# A nanobody against the hemophore HasA

The target is the hemophore HasA from Serratia marcescens: MAFSVNYDSSFGGYSIHDYLGQWASTFGDVNHTNGNVTDANSGGFYGGSLSGSQYAISSTANQVTAFVAGGNLTYTLFNEPAHTLYGQLDSLSFGDGLSGGDTSPYSIQVPDVSFGGLNLSSLQAQGHDGVVHQVVYGLMSGDTGALETALNGILDDYGLSVNSTFDQVAAATAVGVQHADSPELLAA

The starting nanobody, numbered sequentially along its chain: QLQLVESGGGLVQAGGSLRLSCTASGSTYDMGWFRQGPGKEREFVAVIFAVGGKTYYVDSVKGRFTISRDNAKNTLYLQMNSLKSEDTAVYYCAANVSIESTRAYWGKGTRVTVSS

Folding the sequences together gives this model.
């Protein structure tokens, strides 16, 4: 799936970097525990106990700010390399109010931003050095650095970065331009 | 080097109860129980996380088993009620000393046999 962004129109003039910084400041949790929502299983995996198609968590600071990671994700727990999240990370969604996770997939009740087509993957053996681990564990700790690095790698193909606004990114990805060598491609 | 020693295993009739203990030689972070039945791979049973004390169980034991810990004694417990023959296994204690470490420590196990 190709890279895409979806966002509430109020964020159109925000840079990705500024949004992620604001989200992380509000999220604030430095531990990778399941969220402190009213249901003990509302954070964690959908589709399994230590693996699934989604991993999600709400902030322990405010119990509202959340993210949902989508793909095919596995957590090693005590199997070495211990406490490693690995597999395929295809999407990340950010906003307020985590719902689902039991009989239905996780969703964000008040969505801010989502990224699709990330196409990030890690092997179990990479442990904590794997990109999937670093992105997701970073977010759980209020650190967006690994995600921003990964996004810059993707956005460089469009001549953009995390300092580009959501409107700029959406415009470039909607026309499918990557490293355009001709102005005619950009005009289409 | 962290050492973990399980105890409390034994022979019990179906429907009965056992309480397993695991004593750590030092401070631990997250702790959990795994088991290996005859001819089977080791499987997850329960975990208790250091932050918030949150617990998770494999579906087959949910409602029957309770994991808990006493940090002052460096001891992990597994209360096993309404035991079934399929619970027959060697039960292993596992722990780590920090979330950033890729190393986990395991005990040698304690045998539980549930007779019909």
């Amino acid at each position: 799936m190709a890279f895409s962004v979806n966002y509430d129109s109020s964020f159109g003039g925000y840079s990705i970097h500024d949004y992620l910084g604001q989200w992380a400041s509000t999220f604030g949790d430095v531990n990778h525990t399941n969220g402190n929502v009213t249901d003990a299983n509302s954070g964690g995996f959908y589709g399994g106990s230590l693996s699934g198609s989604q991993y999600a968590i709400s902030s322990t600071a405010n119990q509202v700010t959340a993210f949902v990671a989508g793909g095919n994700l596995t957590y090693t727990l005590f199997n070495e390399p211990a406490h490693t999240l690995y597999g395929q990370l295809d999407s990340l969604s950010f906003g307020d109010g985590l719902s689902g996770g039991d009989t239905s997939p996780y969703s964000i009740q008040v969505p801010d931003v989502s990224f699709g087509g990330l196409n990030l993957s890690s092997l179990q053996a990479q442990g904590h050095d794997g990109v999937v681990h670093q992105v997701v564990y970073g977010l759980m700790s209020g650190d967006t650095g690994a995600l921003e690095t990964a996004l810059n790698g993707i956005l460089d193909d469009y001549g953009l970065s995390v300092n580009s606004t959501f409107d700029q990114v959406a415009a470039a990805t909607a026309v499918g331009v990557q490293h355009a060598d001709s102005p005619e491609l950009l005009a289409a | 080097q962290l050492q973990l020693v399980e105890s409390g295993g034994g022979l019990v009739q179906a429907g009965g109860s056992l309480r397993l203990s695991c004593t750590a030689s030092g401070s631990t972070y997250d702790m959990g129980w795994f088991r290996q039945g005859p001819g089977k791979e080791r499987e997850f049973v329960a975990v208790i996380f250091a932050v918030g004390g949150k617990t998770y169980y494999v579906d087959s034991v949910k409602g029957r088993f309770t994991i808990s810990r006493d940090n002052a004694k460096n001891t992990l417990y597994l209360q096993m009620n309404s035991l079934k023959s399929e619970d027959t296994a060697v039960y292993y204690c596992a722990a780590n000393v920090s979330i950033e470490s890729t190393r986990a420590y395991w005990g040698k196990g304690t045998r539980v046999t549930v007779s019909s």

All structures and outcomes here are computed predictions, untested by experiment.

## The long binding loop and its neighbours

We begin with G32Y/T102I. The binder's Gly32 grazes HasA's Phe78, while its Thr102 rests against target Pro81 and His128 and pairs backbones with Ala82. Here the changes are predicted to lower binding sharply. No reliable pose emerges, so we keep the starting design. A tyrosine might crowd the target's Phe78, but either change could be responsible.

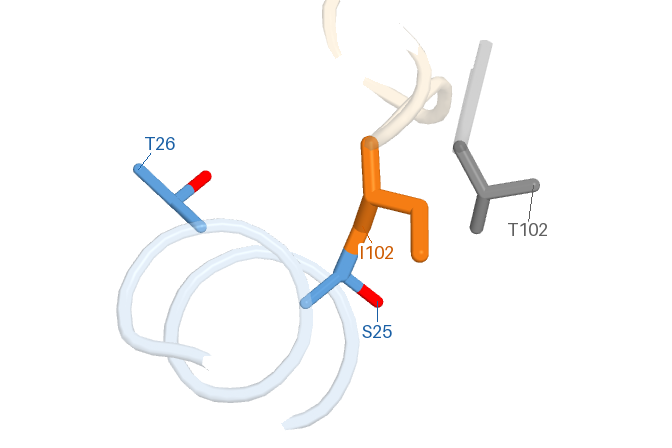
T102I near target Ser25 and Thr26 (blue), with the old binder laid onto the new pose, the old side chain gray and the new one orange. Here and below, any dashes link polar atoms that lie close in one sampled model; some don't hold up in repeat predictions, and the text doesn't count them.

Next is I99S/E100D. Binder Ile99 touches target His32 and His83, and binder Glu100 hydrogen-bonds to target His128 and Tyr137. Shortening both side chains weakens predicted binding. The complex cannot be placed with confidence; lost hydrophobic surface at 99 is one plausible cause.

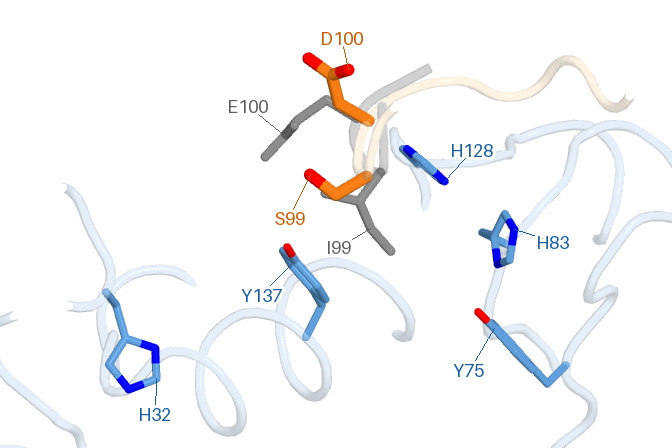
I99S/E100D with target His32, His83, His128 and Tyr137.

N96E/T102E replaces the binder's Asn96, which touches target Phe78 and hydrogen-bonds to His83, and its Thr102, beside target Pro81 and His128. With these changes, the binder is expected to bind more avidly, and this becomes the working design. The glutamates keep those contacts and add hydrogen bonds to the target backbone, Glu96 at Phe78 and Glu102 at His128. Their longer reach probably helps, though we cannot divide the credit.

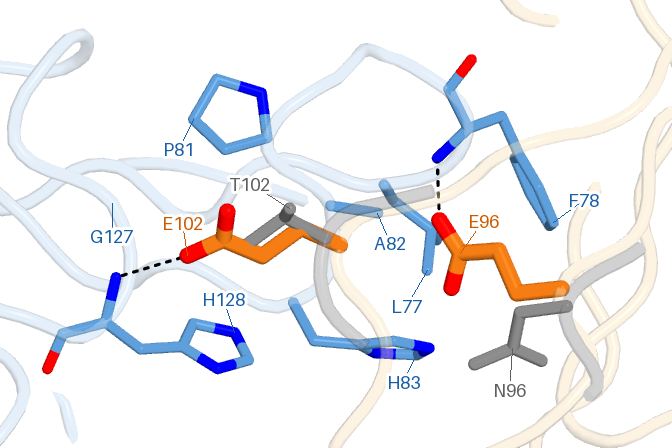
N96E/T102E with target Phe78, Pro81, Ala82, His83 and His128.

In V51I/E100D/A104T, binder Val51 only brushes target Val30 and Ala40, and binder Glu100 now just skims target His128 and Tyr137. The binder's Ala104 meets target Phe78 and bonds through its backbone to Glu80. Here the trio raises predicted binding slightly and is carried forward. Asp100 hydrogen-bonds to target His128 and Tyr137, Thr104 keeps the alanine's contacts, and Ile51 finds no stable partner. The restored bonds may explain the gain.

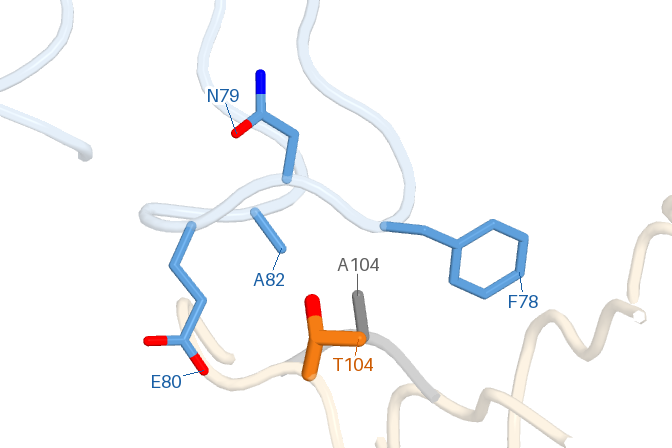
A104T with target Phe78, Asn79, Glu80 and Ala82.

## Around HasA's Leu77, Phe78 and His83

V47Q/K54R alters binder Val47, which lies against target Phe78, and binder Lys54, which has no lasting contact. This pair probably weakens binding in the model, and we leave it behind. Gln47 reaches target Leu77 as well as Phe78, and Arg54 forms a salt bridge with target Asp39. However, binder Asp100 loses its bond to target Tyr137, so gains on one side may be paid for on the other.

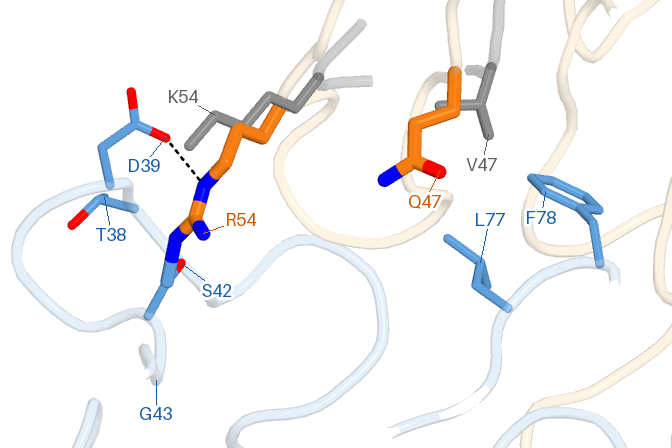
V47Q/K54R with target Asp39, Ser42, Leu77 and Phe78.

E96N/I99Y changes the binder's Glu96, bonded to target Phe78 and His83, and its Ile99, now against target His83 and Tyr137. With this pair, the binder is predicted to bind far less avidly. Asn96 lacks the bond to the target's Phe78 backbone, while Tyr99 leaves target His83 and reaches His32 and Met140. Binder Asp100 also loses its bond to target Tyr137, suggesting that the loop sits less well.

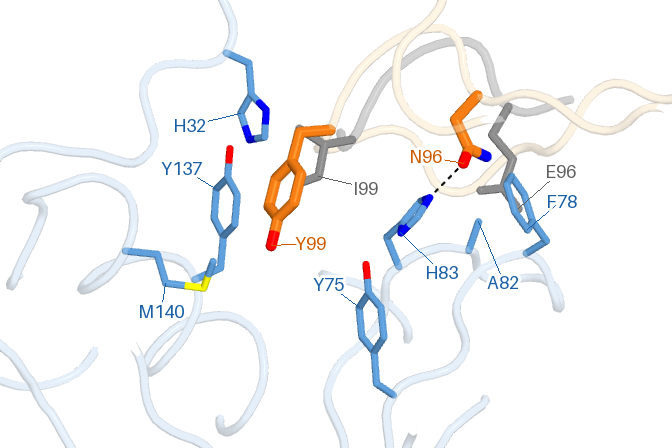
E96N/I99Y with target His32, Phe78, His83, Tyr137 and Met140.

D30L/E96L puts leucines in place of binder Asp30, which touches target Leu77, and binder Glu96, with its bonds to target Phe78 and His83. Here computed binding drops steeply, and no dependable pose remains. Leucine side chains cannot hydrogen-bond, and removing both carboxylates may leave this patch short of polar partners.

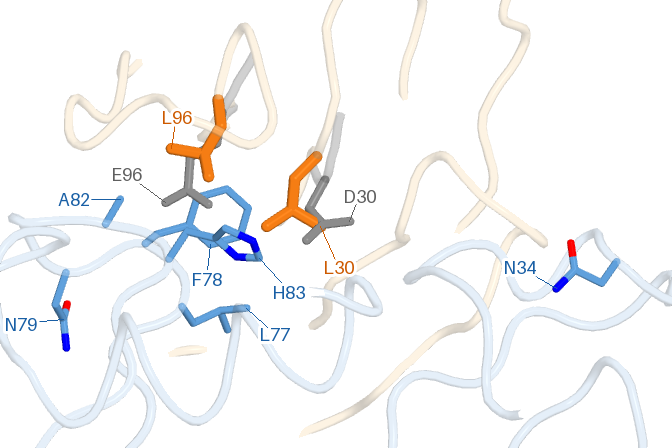
D30L/E96L with target Leu77, Phe78 and His83.

In V47Q/F49M/A50G, binder Val47 contacts target Phe78, binder Phe49 contacts target Leu77, and binder Ala50 has no regular partner. This triple change slightly strengthens predicted binding and joins the working design. Gln47 and Met49 keep the same partners, while binder Asp30 gains contact with target Phe78 and a hydrogen bond to His83. The benefit may be indirect, with a more flexible segment letting the binder settle.

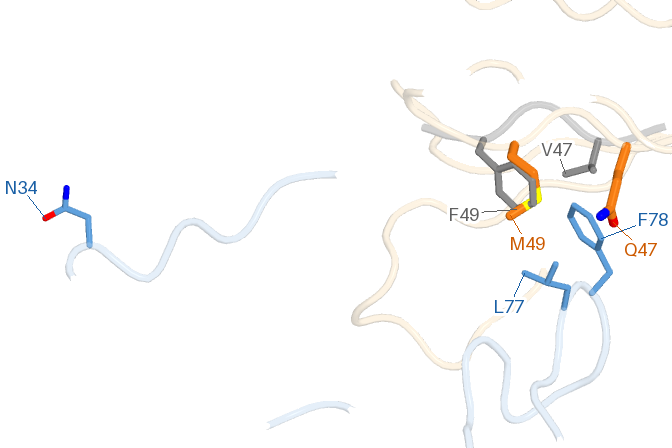
V47Q/F49M with target Asn34, Leu77 and Phe78.

## Along HasA's Glu80 to His83, and across to His128

E96N/E102T/T104A restores three starting residues. The binder's Glu96, Glu102 and Thr104 currently hydrogen-bond along the target from Phe78 to His83, and to His128. With these reversions, the binder is expected to hold HasA much less tightly. The bonds to the target backbone at Phe78 and His128 disappear, although Asn96 finds one at target Leu77. Ala104 keeps the threonine's contacts, so the two glutamates seem the likelier loss.

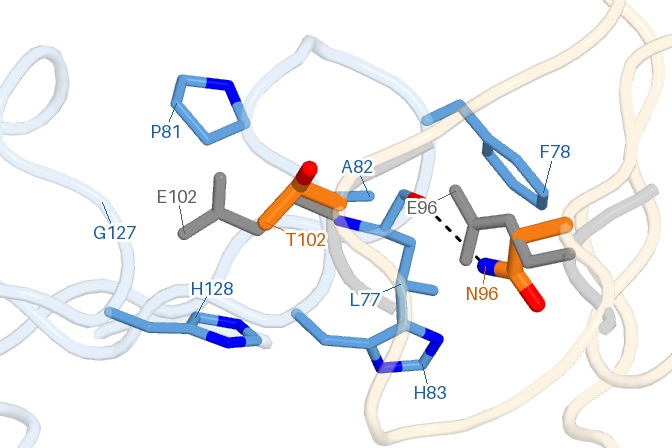
E96N/E102T with target Leu77, Phe78, His83 and His128.

A94F/E102M involves binder Ala94, which sits against target Phe78, and binder Glu102, bonded to the target backbone at Ala82 and His128. Here predicted binding falls a long way, without a trustworthy pose to inspect. A phenyl ring may not fit where a methyl already meets the target, and methionine is a poor substitute for a hydrogen-bonding carboxylate.

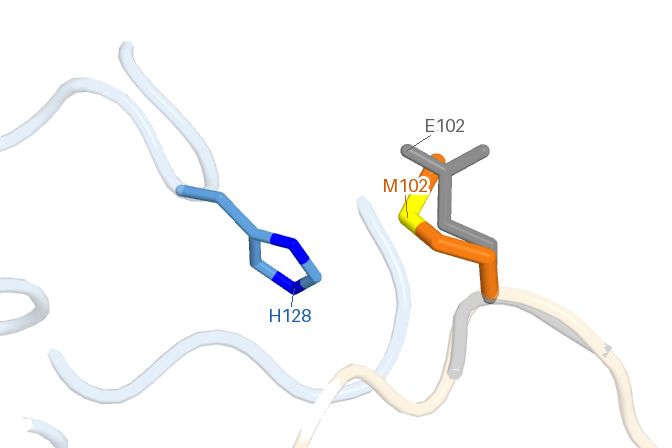
E102M near target His128, with the old binder laid onto the new pose.

The next step is E96G/R103E/T104S. Binder Glu96 bonds to target Phe78 and His83, binder Arg103 makes a salt bridge with target Glu80, and binder Thr104 touches target Phe78 and Glu80. The combination leaves predicted binding about as it is, and the working design stays. Gly96 and Glu103 hardly reach HasA, but Ser104 now bonds to the target's Phe78 backbone and may partly compensate. Glu96 is thus dispensable in this setting, though the contacts do not fully explain why.

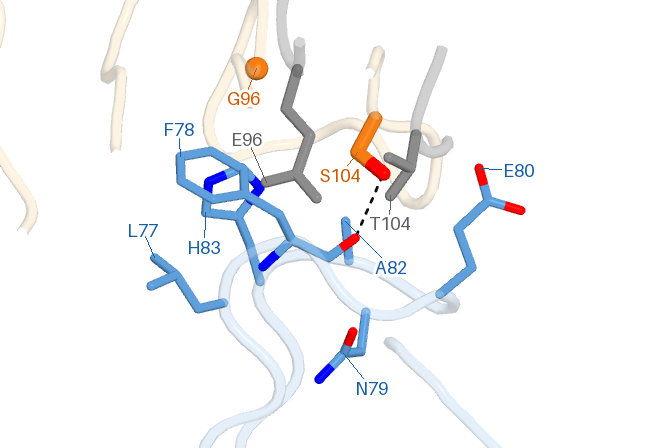
E96G/T104S with target Phe78, Glu80 and His83.

E96I/R103K again replaces the binder's hydrogen-bonding Glu96 and its salt-bridging Arg103. With this pair, the modelled binder binds far less avidly. Ile96 touches target Phe78 and His83 without bonding to them, Lys103 scarcely reaches target Glu80, and binder Asp100 loses its bond to target Tyr137. The likely trouble is that no new polar contact offsets these losses.

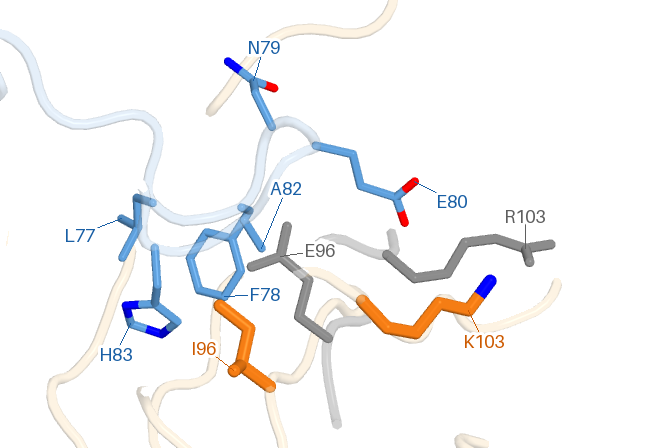
E96I/R103K with target Phe78, Glu80 and His83.

I99F/S101W places aromatic rings at binder Ile99, which leans on target His83 and Tyr137, and binder Ser101, which lightly touches target Ala82, His83 and His128. Here the changes greatly lower predicted binding. No convincing pose is found, perhaps because the loop has too little room for these rings.

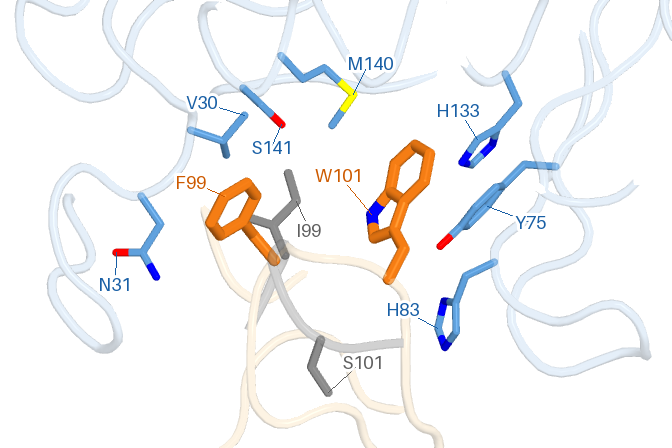
I99F/S101W near target Tyr75, His83, His133 and Met140, with the old binder laid onto the new pose.

## The Asp39 edge and the central patch of HasA

I51V/E96N/T104S trims binder Ile51, now touching target Asp39, along with binder Glu96 and Thr104, both against target Phe78. The three shorter side chains weaken computed binding. Val51 keeps its partner and Ser104 again bonds to the target's Phe78 backbone, but Asn96 shifts to target Leu77 and binder Arg103 loses its salt bridge. The serine's bond is apparently not enough in every setting.

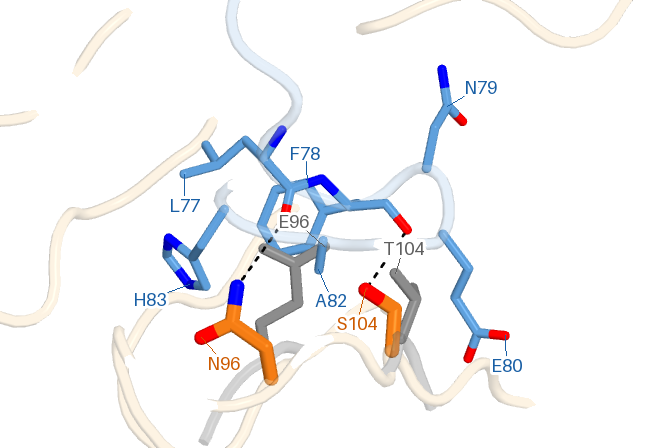
E96N/T104S with target Leu77, Phe78, Glu80 and His83.

I51R/A94M/I99S changes three nonpolar binder contacts: Ile51 with target Asp39, Ala94 with target Phe78, and Ile99 with target His83 and Tyr137. With this set, the binder is predicted to bind much more weakly. The pose is too uncertain to show whether arginine finds the aspartate. Crowding at 94 and lost hydrophobic contact at 99 would both fit earlier steps.

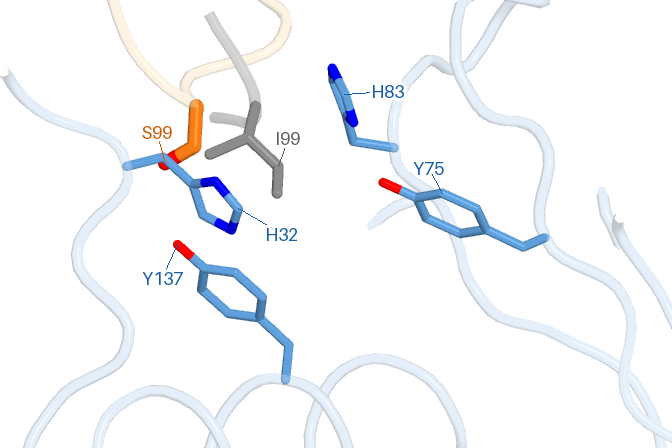
I99S with target His32, Tyr75, His83 and Tyr137.

E96N/I99Y now returns on the current working design, where binder Glu96 still bonds to target Phe78 and His83, and binder Ile99 meets target His83 and Tyr137. Here it lowers predicted binding markedly. Tyr99 makes new bonds to the target backbone at Asn31 and His32, but Asn96 leaves target Phe78 and binder Asp30 loses its bond to target His83. The new contacts seem not to repay the disturbance at the centre.

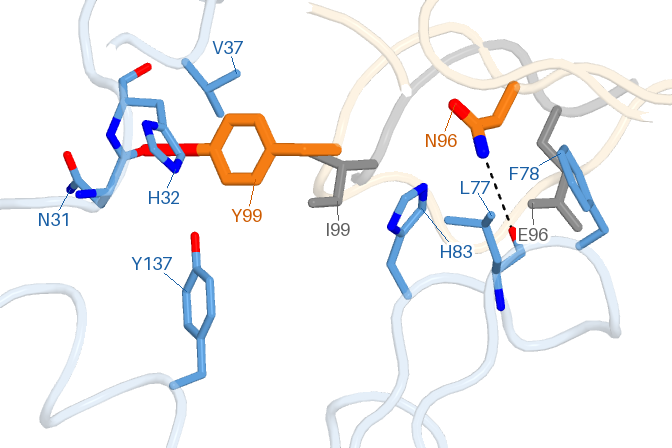
E96N/I99Y with target Asn31, His32, Phe78, His83 and Tyr137.

In D30N/Q47V/E96N, all three outgoing binder residues touch target Phe78, and both acids hydrogen-bond to target His83. This set is predicted to weaken binding. Asn30 bonds to target Tyr75 instead, Val47 touches target Leu77 and Phe78, and Asn96 makes no hydrogen bond. Losing both bonds to the histidine, along with the salt bridge from binder Arg103, is a plausible cause.

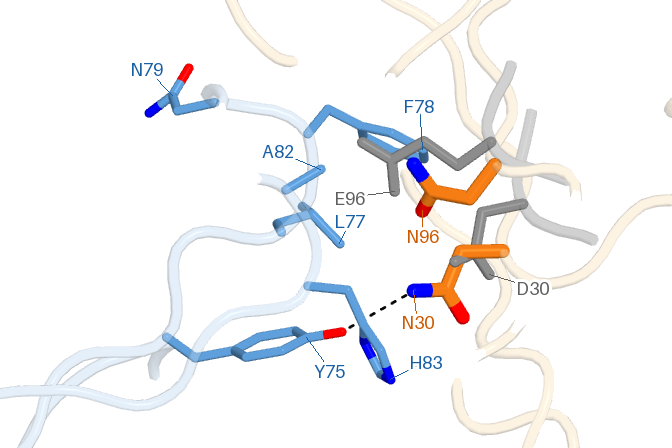
D30N/E96N with target Tyr75, Phe78 and His83.

E96V/S101L puts hydrophobic side chains at binder Glu96, the partner of target Phe78 and His83, and binder Ser101, which only grazes the target. With these changes, the binder is expected to bind far less avidly. No pose is well defined; the pair may remove hydrogen bonds while adding bulk the loop cannot accommodate.

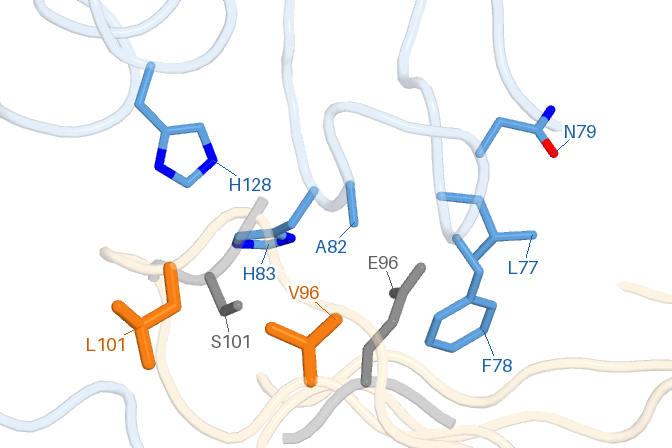
E96V/S101L with target Phe78, Ala82, His83 and His128.

D30N/I51V/D100S alters binder Asp30, bonded to target His83, binder Ile51, beside target Asp39, and binder Asp100, bonded to target His128 and Tyr137. Here predicted binding falls heavily, leaving no reliable pose. I suspect the two lost carboxylates, although this step does not separate them from the valine.

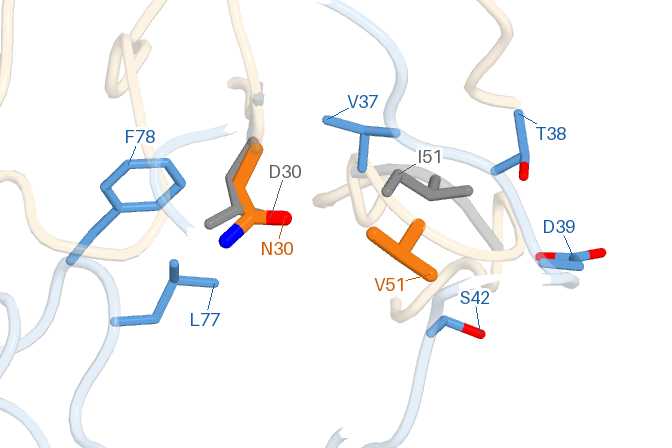
D30N/I51V near target Asp39, Leu77 and Phe78, with the old binder laid onto the new pose.

## The interface as a whole

The best design overall carries V47Q/F49M/A50G/V51I/N96E/E100D/T102E/A104T: QLQLVESGGGLVQAGGSLRLSCTASGSTYDMGWFRQGPGKEREFVAQIMGIGGKTYYVDSVKGRFTISRDNAKNTLYLQMNSLKSEDTAVYYCAAEVSIDSERTYWGKGTRVTVSS

It is predicted to bind far better than the starting nanobody, with moderate confidence in the modelled interface.

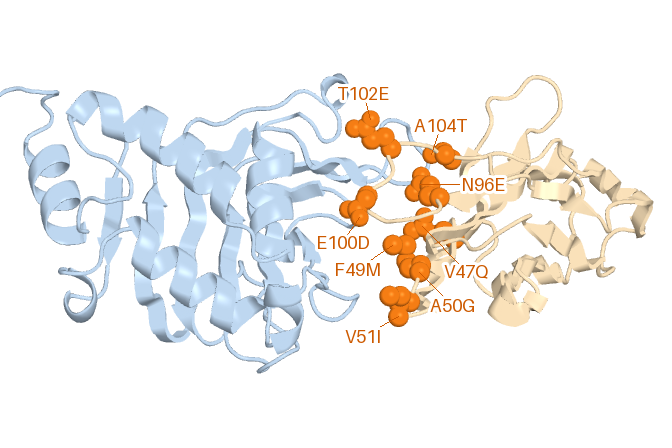
The final complex, with HasA pale blue, the binder pale orange and the side chains that differ from the start as orange spheres.

The predictions favor a binder that surrounds HasA's Leu77 and Phe78 and secures that hydrophobic contact with hydrogen bonds. The binder's Phe34, Gln47, Ala94 and Thr104 gather around target Phe78, while its Met49 and Asp30 cover target Leu77.

Acidic side chains are favored at binder positions 30, 96, 100 and 102, apparently as hydrogen-bond acceptors. Asp30 and Glu96 engage target His83, Glu96 and Glu102 reach the target backbone at Phe78 and His128, and Asp100 bonds to target Tyr137. The models also prefer a small residue at binder position 94, isoleucine at 99, and serine over bulkier choices at 101, while arginine at 103 supplies a salt bridge to target Glu80.

They argue against added bulk at 94 or 101, serine or aromatics at 99, and hydrophobic replacements at 96 or 102. Every return to asparagine at 96 also fares worse, although glycine is tolerated in one combination. Since all changes come in groups, these preferences are inferences, but new contacts at the rim repeatedly fail to improve predicted binding when established hydrogen bonds are lost.